# Tuning a nanobody against ThiS

The target is the thiamine biosynthesis protein ThiS from Aeromicrobium, and the binder is a 126-residue nanobody. Every structure and binding outcome here is computed, not measured.

Target sequence: MTAGHISIVLDGTPTKVPAGSTLRETIARHIDRELDASSAPIDGGRLGVAVAVDGMVVPRGDWHDHLMVDGAAVDVVTATQGG

Starting design: QVQLVESGGGLVQAGGSLRLSCAVSGRISSDDALGWFRQAPGKEREFVATIQASGDSTLYADSVKGRFTISRDTAKNMVFLQMNSLKIEDTALYYCAVIDFDYDEDNPGADPEIYWGQGTQVTVSS

Numbering runs sequentially along each chain and follows no antibody scheme.

The starting design rests its framework residues Phe37, Glu44, Glu46 and Phe47 against the target's Gly55–Val57 loop. CDR2 lies along the target's Asp75–Thr80 stretch. From CDR3, Phe101 covers the target's Gly48, Val49 and Val77–Ala79, while binder residues 109–111 hydrogen bond to the target's Arg60. This design is the first running best.

## Asp31→Asn/Ser54→Gly

In CDR1, Asp31 grazes the target's Ala79 and Thr80; in CDR2, Ser54 leans on Thr80. Could these substitutions give a tighter predicted hold?

Result: Yes, a tighter hold, and this becomes the running best. Asn31 hydrogen bonds to the backbone of the target's Thr80 and Gln81, Gly54 eases off Thr80, and binder Pro108 meets target Arg46. An amide can donate hydrogen bonds where a carboxylate cannot, which may help, though neither substitution is tested alone.

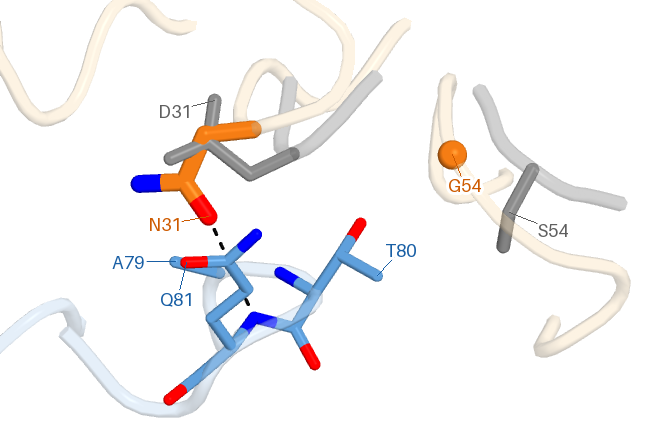
Asp31→Asn/Ser54→Gly near target Ala79, Thr80 and Gln81, with old side chains gray, new ones orange and target residues blue. Each close-up shows one of several predicted models, with close polar atoms joined by dashes; some don't hold up in repeat predictions, and the text doesn't count them.

## Phe101→Leu/Glu105→Ser

Phe101 spans the target's strands around Val49 and Val77, while its CDR3 neighbor Glu105 brushes target Arg46. In what direction, if any, would this pair move predicted binding?

Result: Sharply downward. The mutant has no reliable placement on the target. Leucine probably cannot cover the patch that the broad aromatic ring does.

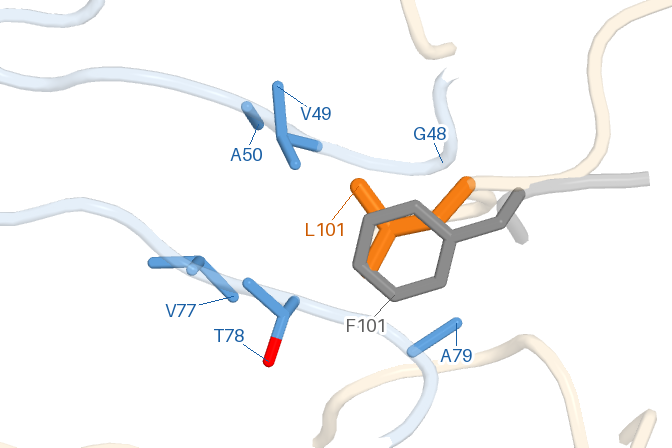
Phe101→Leu beside target Gly48–Ala50 and Val77–Ala79.

## Asp104→Tyr/Gly109→Ala

In CDR3, Asp104 skims the target's Arg46, and Gly109's backbone hydrogen bonds to target Arg60. If the running best acquires both substitutions, which way would modelled binding move?

Result: Probably nowhere, so the running best stands. Tyr104 bonds to the backbone of target Gly48, and binder Phe101 reaches target Ala50. However, the binder's bonds from residue 109 to Arg60 and from Asn31 to Thr80 disappear, as does Pro108's contact with Arg46. Gains and losses may cancel.

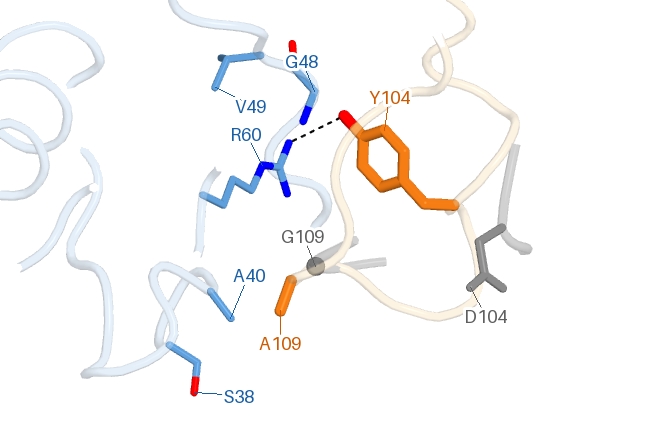
Asp104→Tyr/Gly109→Ala with target Ser38, Ala40, Gly48, Val49 and Arg60.

## Ile99→Leu/Gly109→Ala

Ile99 in CDR3 lightly contacts the target's Ala50 and Val77, and Gly109 has its backbone bond to target Arg60. Is this mutant predicted to bind worse than the running best?

Result: No, it's better, and both substitutions are kept. Leu99 sits much as isoleucine did. This time Ala109 keeps the bond and nestles against target Ala40 and Arg60. Binder Ala110 loses its Arg60 bond, but Pro108 gains contact with target Gly45 and a backbone bond to Leu47. The added methyl plausibly helps seat the loop, although the previous mutant suggests that context matters.

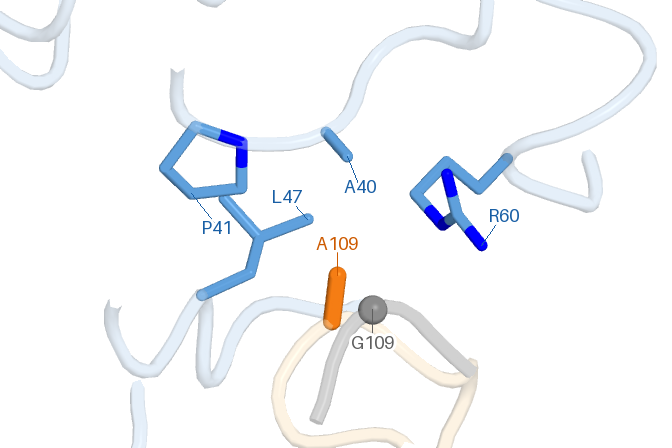
Gly109→Ala among target Ala40, Pro41, Leu47 and Arg60.

## Ser30→His/Asn31→Leu

In CDR1, Ser30's backbone now bonds to the target's Thr80, and Asn31 only skirts target Arg46 and Ala79–Gln81. Is this pair predicted to be deleterious?

Result: Yes, severely. No dependable complex emerges. A bulky ring and a greasy side chain may suit this polar edge poorly.

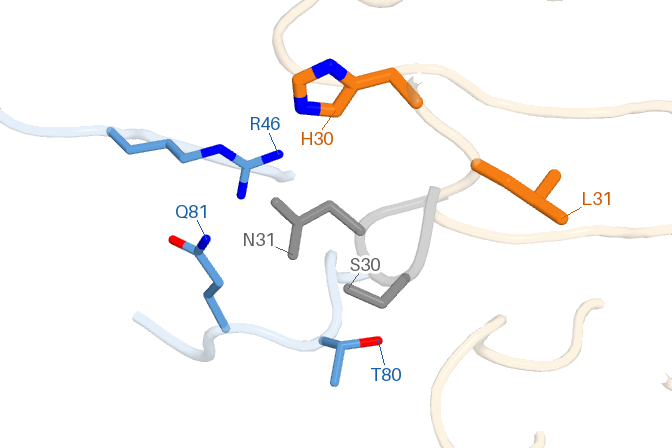
Ser30→His/Asn31→Leu, laid onto the earlier design's pose, near target Arg46, Thr80 and Gln81.

## Ser30→Asp/Ala33→Thr

Ser30 bonds to the target's Thr80, and Ala33, also in CDR1, just reaches target Val77. True or false: this mutant is predicted to bind less tightly than the running best?

Result: True, much less tightly. Thr33 presses on Val77 and bonds to the backbone of target Thr78, but Asp30 has no stable contact and binder Leu59 leaves target Val76. The new bond apparently fails to repay those losses.

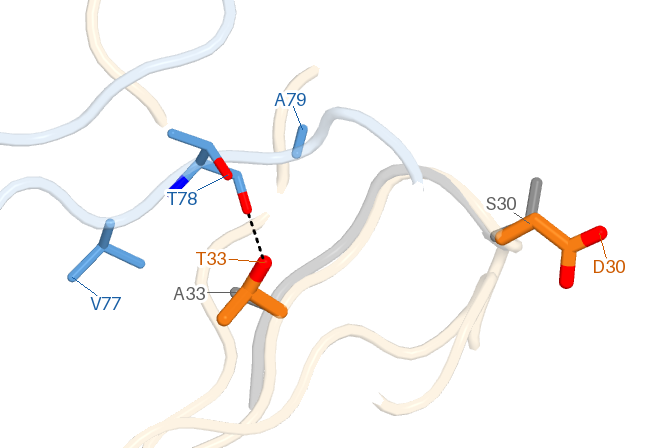
Ser30→Asp/Ala33→Thr beside target Val77, Thr78 and Ala79.

## Gly54→Arg/Ala109→Ser

Gly54 grazes the target's Thr80, and Ala109 sits against target Ala40 and Arg60. Could this pair tighten the modelled hold?

Result: No, the hold loosens. Arg54 lies against Thr80, while Ser109 keeps alanine's contacts and adds target Leu47. The contacts don't explain the drop, though burying a hydroxyl could carry a cost.

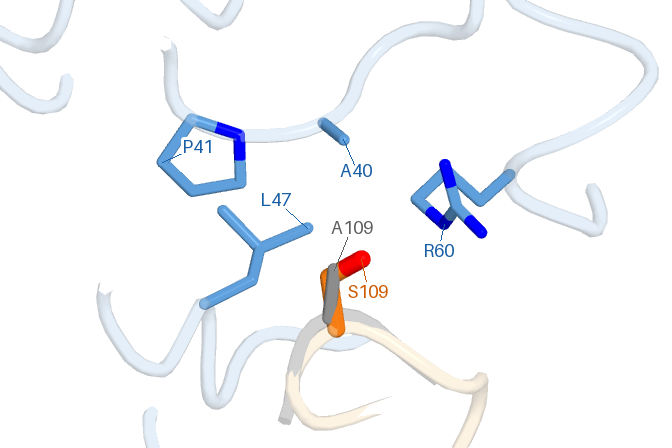
Ala109→Ser among target Ala40, Pro41, Leu47 and Arg60.

## Ala53→Phe/Leu59→Tyr

In CDR2, Ala53 brushes the target's Thr80, and Leu59 fits against target Asp11 and Asp75–Val77. Which way, if any, would these substitutions move computed binding?

Result: Steeply downward. The mutant finds no convincing position, perhaps because one or both rings crowd the target's surface.

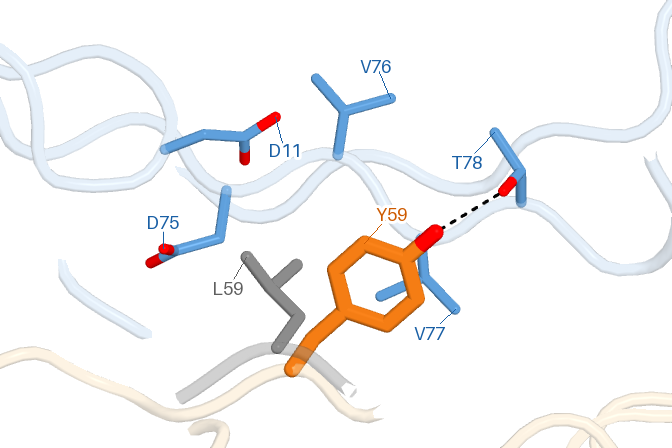
Leu59→Tyr beside target Asp11 and Asp75–Thr78.

## Ala33→Phe/Asp102→Arg

Ala33 lies at the edge of the target's Val77, and Asp102 in CDR3 forms a salt bridge with target Arg46. Suppose the running best takes both substitutions: where would predicted binding go?

Result: Far downward, most likely. The docking becomes uncertain. Arg102 would replace attraction to Arg46 with repulsion, and Phe33 may not fit.

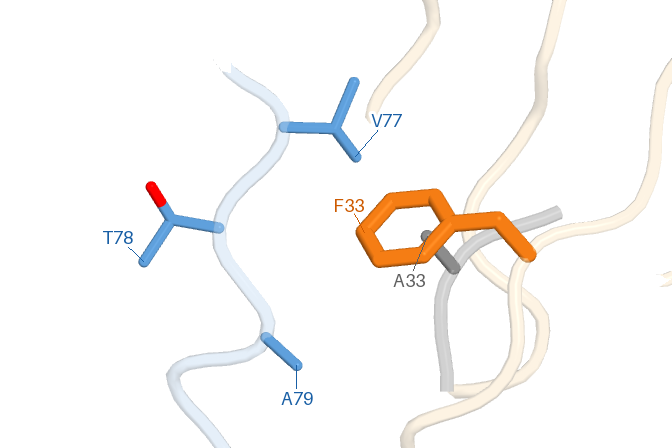
Ala33→Phe beside target Val77, Thr78 and Ala79.

## Leu99→Asp/Asp102→Pro

Leu99 lightly touches the target's Ala50 and Val77, while Asp102 pairs with target Arg46. Is this mutant a worse predicted binder than the running best?

Result: Yes, far worse, with no trustworthy pose. Aspartate brings charge to a nonpolar patch, and proline cannot form the salt bridge; either could be responsible.

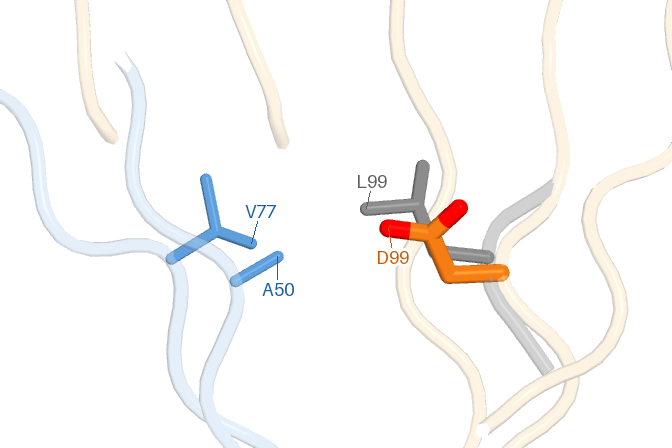
Leu99→Asp, laid onto the earlier design's pose, near target Ala50 and Val77.

## Ser30→Asn/Gln52→Asn

Ser30 bonds to the target's Thr80, and Gln52 in CDR2 bonds to both the backbone and side chain of target Thr78. Is this pair expected to harm binding?

Result: Yes, it is deleterious. Asn30 merely brushes Thr80, and Asn52 bonds to Thr80 in place of Thr78. The shorter amide seems unable to reach glutamine's partner.

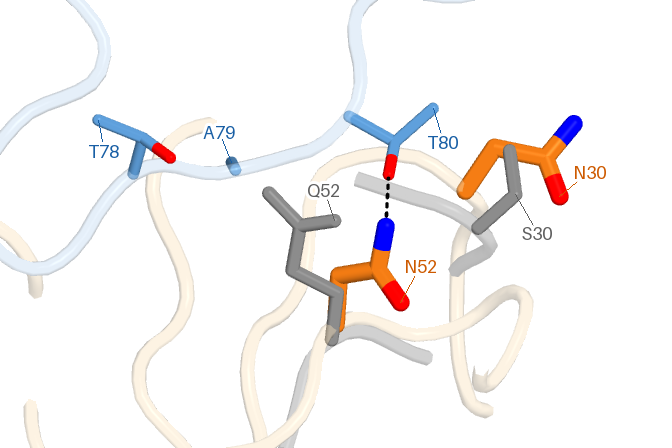
Ser30→Asn/Gln52→Asn near target Thr78, Ala79 and Thr80.

## Asn31→Lys/Pro108→Leu

Asn31 skirts the target's Arg46 and Ala79–Gln81. Pro108 in CDR3 rests on target Gly45 and Arg46 and bonds to Leu47's backbone. True or false: this mutant's predicted binding is weaker?

Result: True, it is weaker. Leu108 preserves proline's contacts, but Lys31 puts positive charge close to Arg46. Repulsion is a likely cause, and losing proline's rigidity may contribute.

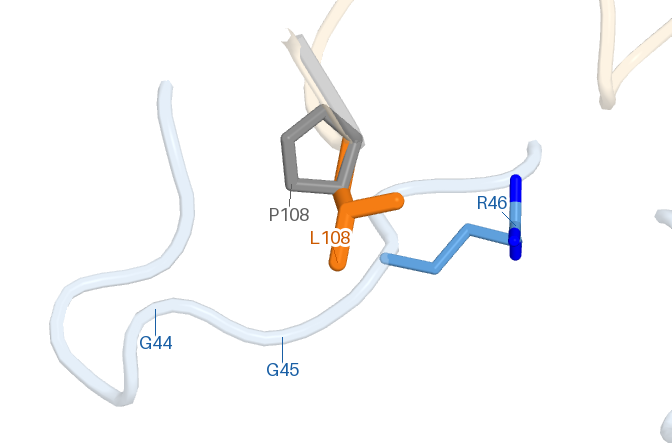
Pro108→Leu beside target Gly44, Gly45 and Arg46.

## Asp56→Gly/Glu113→Lys

Neither Asp56 in CDR2 nor Glu113 in CDR3 has a lasting contact with the target. Could replacing them give a tighter computed hold?

Result: Yes, and this mutant becomes the running best. The new residues also stay clear of the target, so contacts don't explain the gain. A less negative binder may suit this acidic target, or the loops may settle differently.

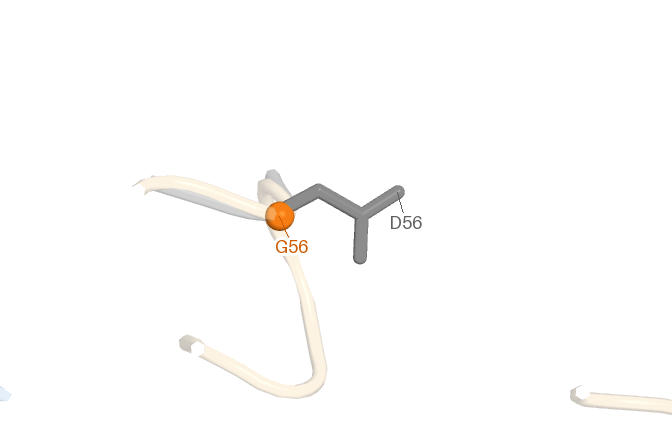
Asp56→Gly, with no target residue close enough to be drawn.

## Gly55→Tyr/Asp102→Ser

The binder's Gly55, in CDR2, skims target Thr80, and Asp102 makes its salt bridge with target Arg46. In what direction, if any, would this pair shift modelled binding?

Result: Downward. Tyr55 lies against the target's Thr80 and Gln81, but Ser102 only grazes Arg46. The extra packing probably cannot replace the charge pair.

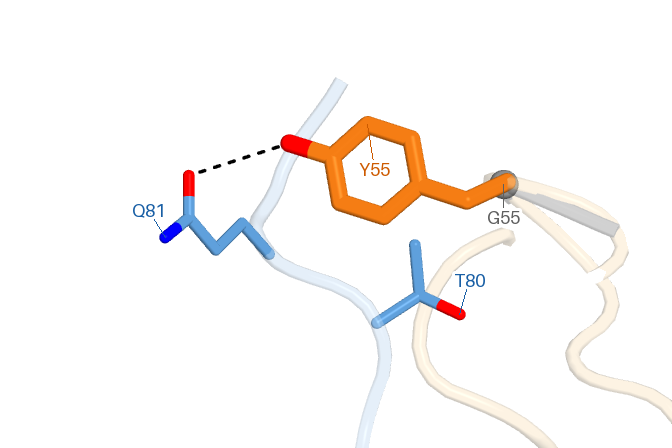
Binder Gly55→Tyr beside target Thr80 and Gln81.

## Asp111→Tyr/Pro112→Leu

In CDR3, Asp111 contacts the target's Pro59 and bonds to the backbone of Arg60, while Pro112 sits on target Ala50. If the running best acquires this pair, where would predicted binding head?

Result: Most likely far downward. No credible arrangement is found, suggesting that this stretch has little room for larger side chains.

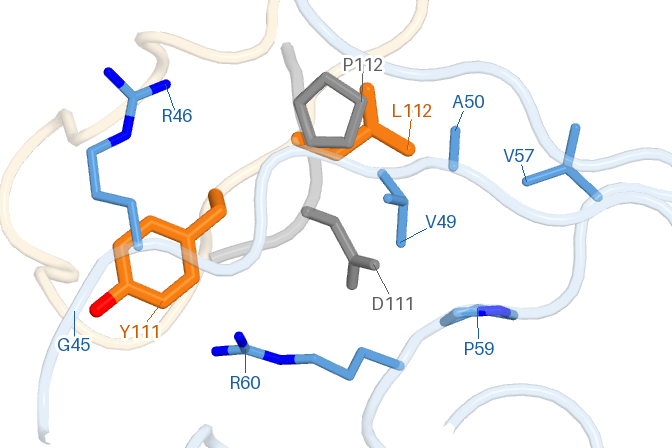
Asp111→Tyr/Pro112→Leu near target Arg46, Ala50, Val57, Pro59 and Arg60.

## Gln52→Ser/Ala109→Gly

Gln52 hydrogen bonds to the target's Thr78, and Ala109 tucks against target Ala40 and Arg60. Is this mutant predicted to be worse than the running best?

Result: Yes, much worse. Ser52 loses Thr78 and only brushes target Thr80. Gly109 keeps the backbone bond but not the packing, and binder Phe101 slips off target Val77. Both side chains are probably too short.

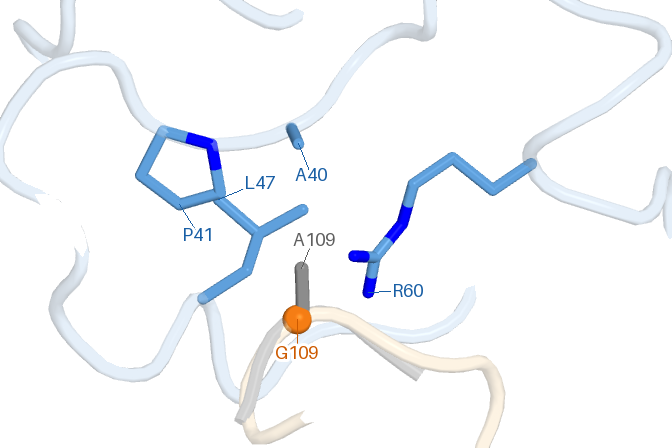
Ala109→Gly among target Ala40, Pro41, Leu47 and Arg60.

## Ser30→Thr/Thr50→Ile

Ser30 bonds to the target's Thr80, and Thr50 in CDR2 rests on target Val77. Are these substitutions deleterious to computed binding?

Result: Yes, strongly. Thr30 loses the bond and just reaches target Ala79. Ile50 stays on Val77, but binder Leu59 loses target Val76 and Val77, and Phe101 loses Thr78. The larger isoleucine may wedge the surfaces apart.

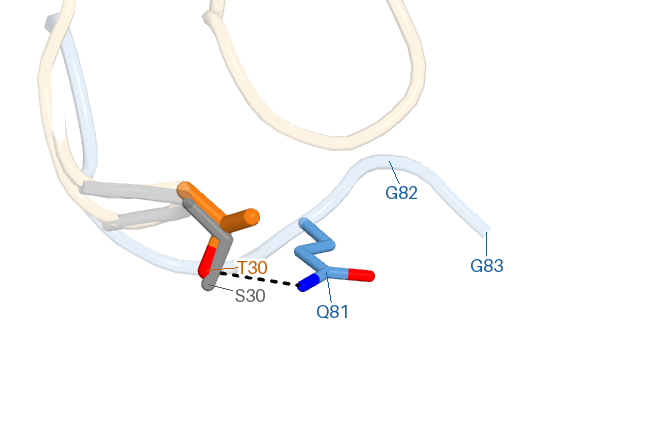
Ser30→Thr near target Gln81, Gly82 and Gly83.

## Asn31→Ser/Pro112→Trp

Asn31 lightly contacts the target's Arg46 and Ala79–Gln81, and Pro112 covers target Ala50. True or false: this mutant is expected to bind less tightly?

Result: True, by a wide margin. Its placement is unresolved. Tryptophan plausibly overfills proline's spot, though Ser31 may share the blame.

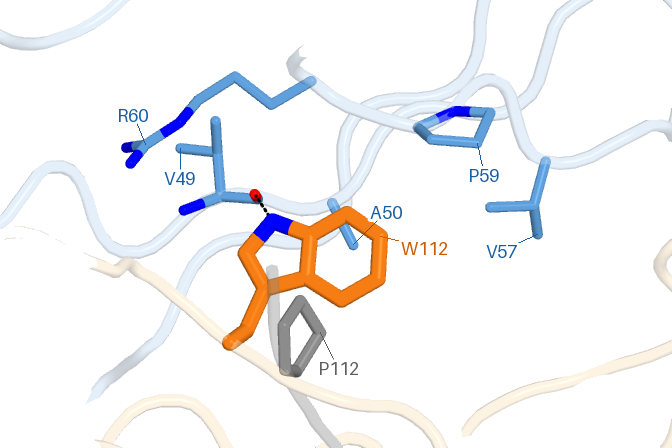
Pro112→Trp among target Val49, Ala50, Val57, Pro59 and Arg60.

## Asp102→Glu/Ala109→Lys

Asp102 pairs with the target's Arg46, and Ala109 fits against target Ala40 and Arg60. Could these substitutions strengthen the predicted hold?

Result: No, it is far looser. Glu102 keeps the charge but loses the salt bridge. Lys109 retains the backbone bond without nestling against Arg60, and binder Pro108 loses target Gly45 and Leu47. The longer side chains seem to unseat CDR3.

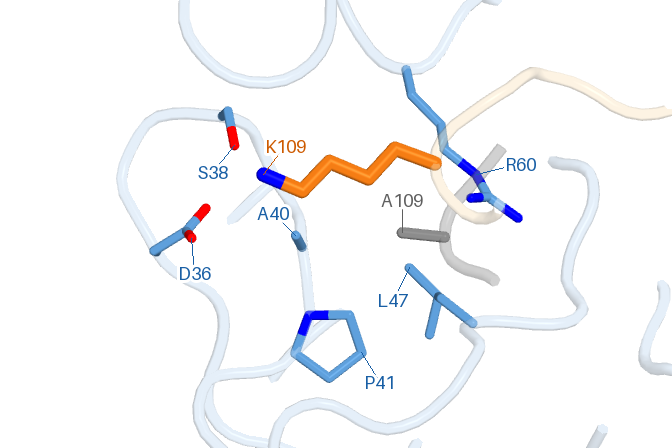
Asp102→Glu/Ala109→Lys shown at position 109, near target Asp36, Ala40, Leu47 and Arg60.

## The final design

The best design overall carries Asp31→Asn/Ser54→Gly/Asp56→Gly/Ile99→Leu/Gly109→Ala/Glu113→Lys. It is predicted to bind far better than the start, with moderate confidence in the modelled interface.

Final sequence: QVQLVESGGGLVQAGGSLRLSCAVSGRISSNDALGWFRQAPGKEREFVATIQAGGGSTLYADSVKGRFTISRDTAKNMVFLQMNSLKIEDTALYYCAVLDFDYDEDNPAADPKIYWGQGTQVTVSS

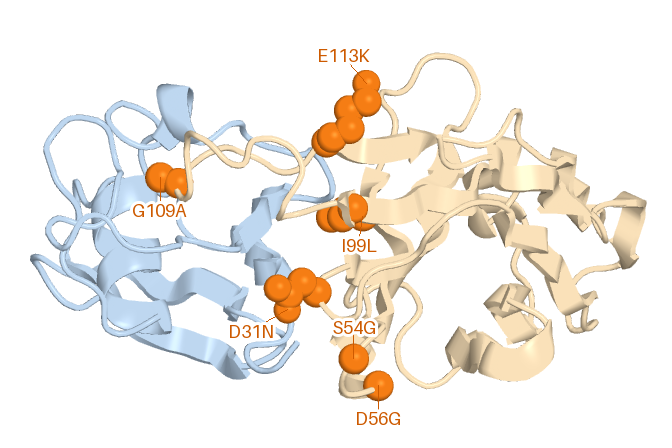
The final complex, with the target pale blue, the binder pale orange and side chains that differ from the start as orange spheres.

## What this target wants

Because substitutions come in pairs, preferences at single positions are inferences. The predictions favor a closely fitted, largely nonpolar center: aromatic Phe101 across the target's Val49 and Val77, flanked by the binder's modestly sized Thr50, Leu59, Leu99 and Pro112. The framework contacts with the target's Gly55–Val57 loop persist but go untested.

Around that center, they favor polar side chains of the right length: Asp102 for target Arg46, Gln52 for Thr78, Asp111 at Arg60, and Ser30 with neutral Asn31 near Thr80. Binder Pro108 and a small, nonpolar Ala109 appear to seat CDR3 against the target's Leu47, Ala40 and Arg60.

The predictions disfavor bulky replacements at binder positions 33, 53, 59, 111 and 112, positive charge near the target's Arg46, and charge beside its Val77. They also argue against trading an established hydrogen bond or salt bridge for extra packing elsewhere.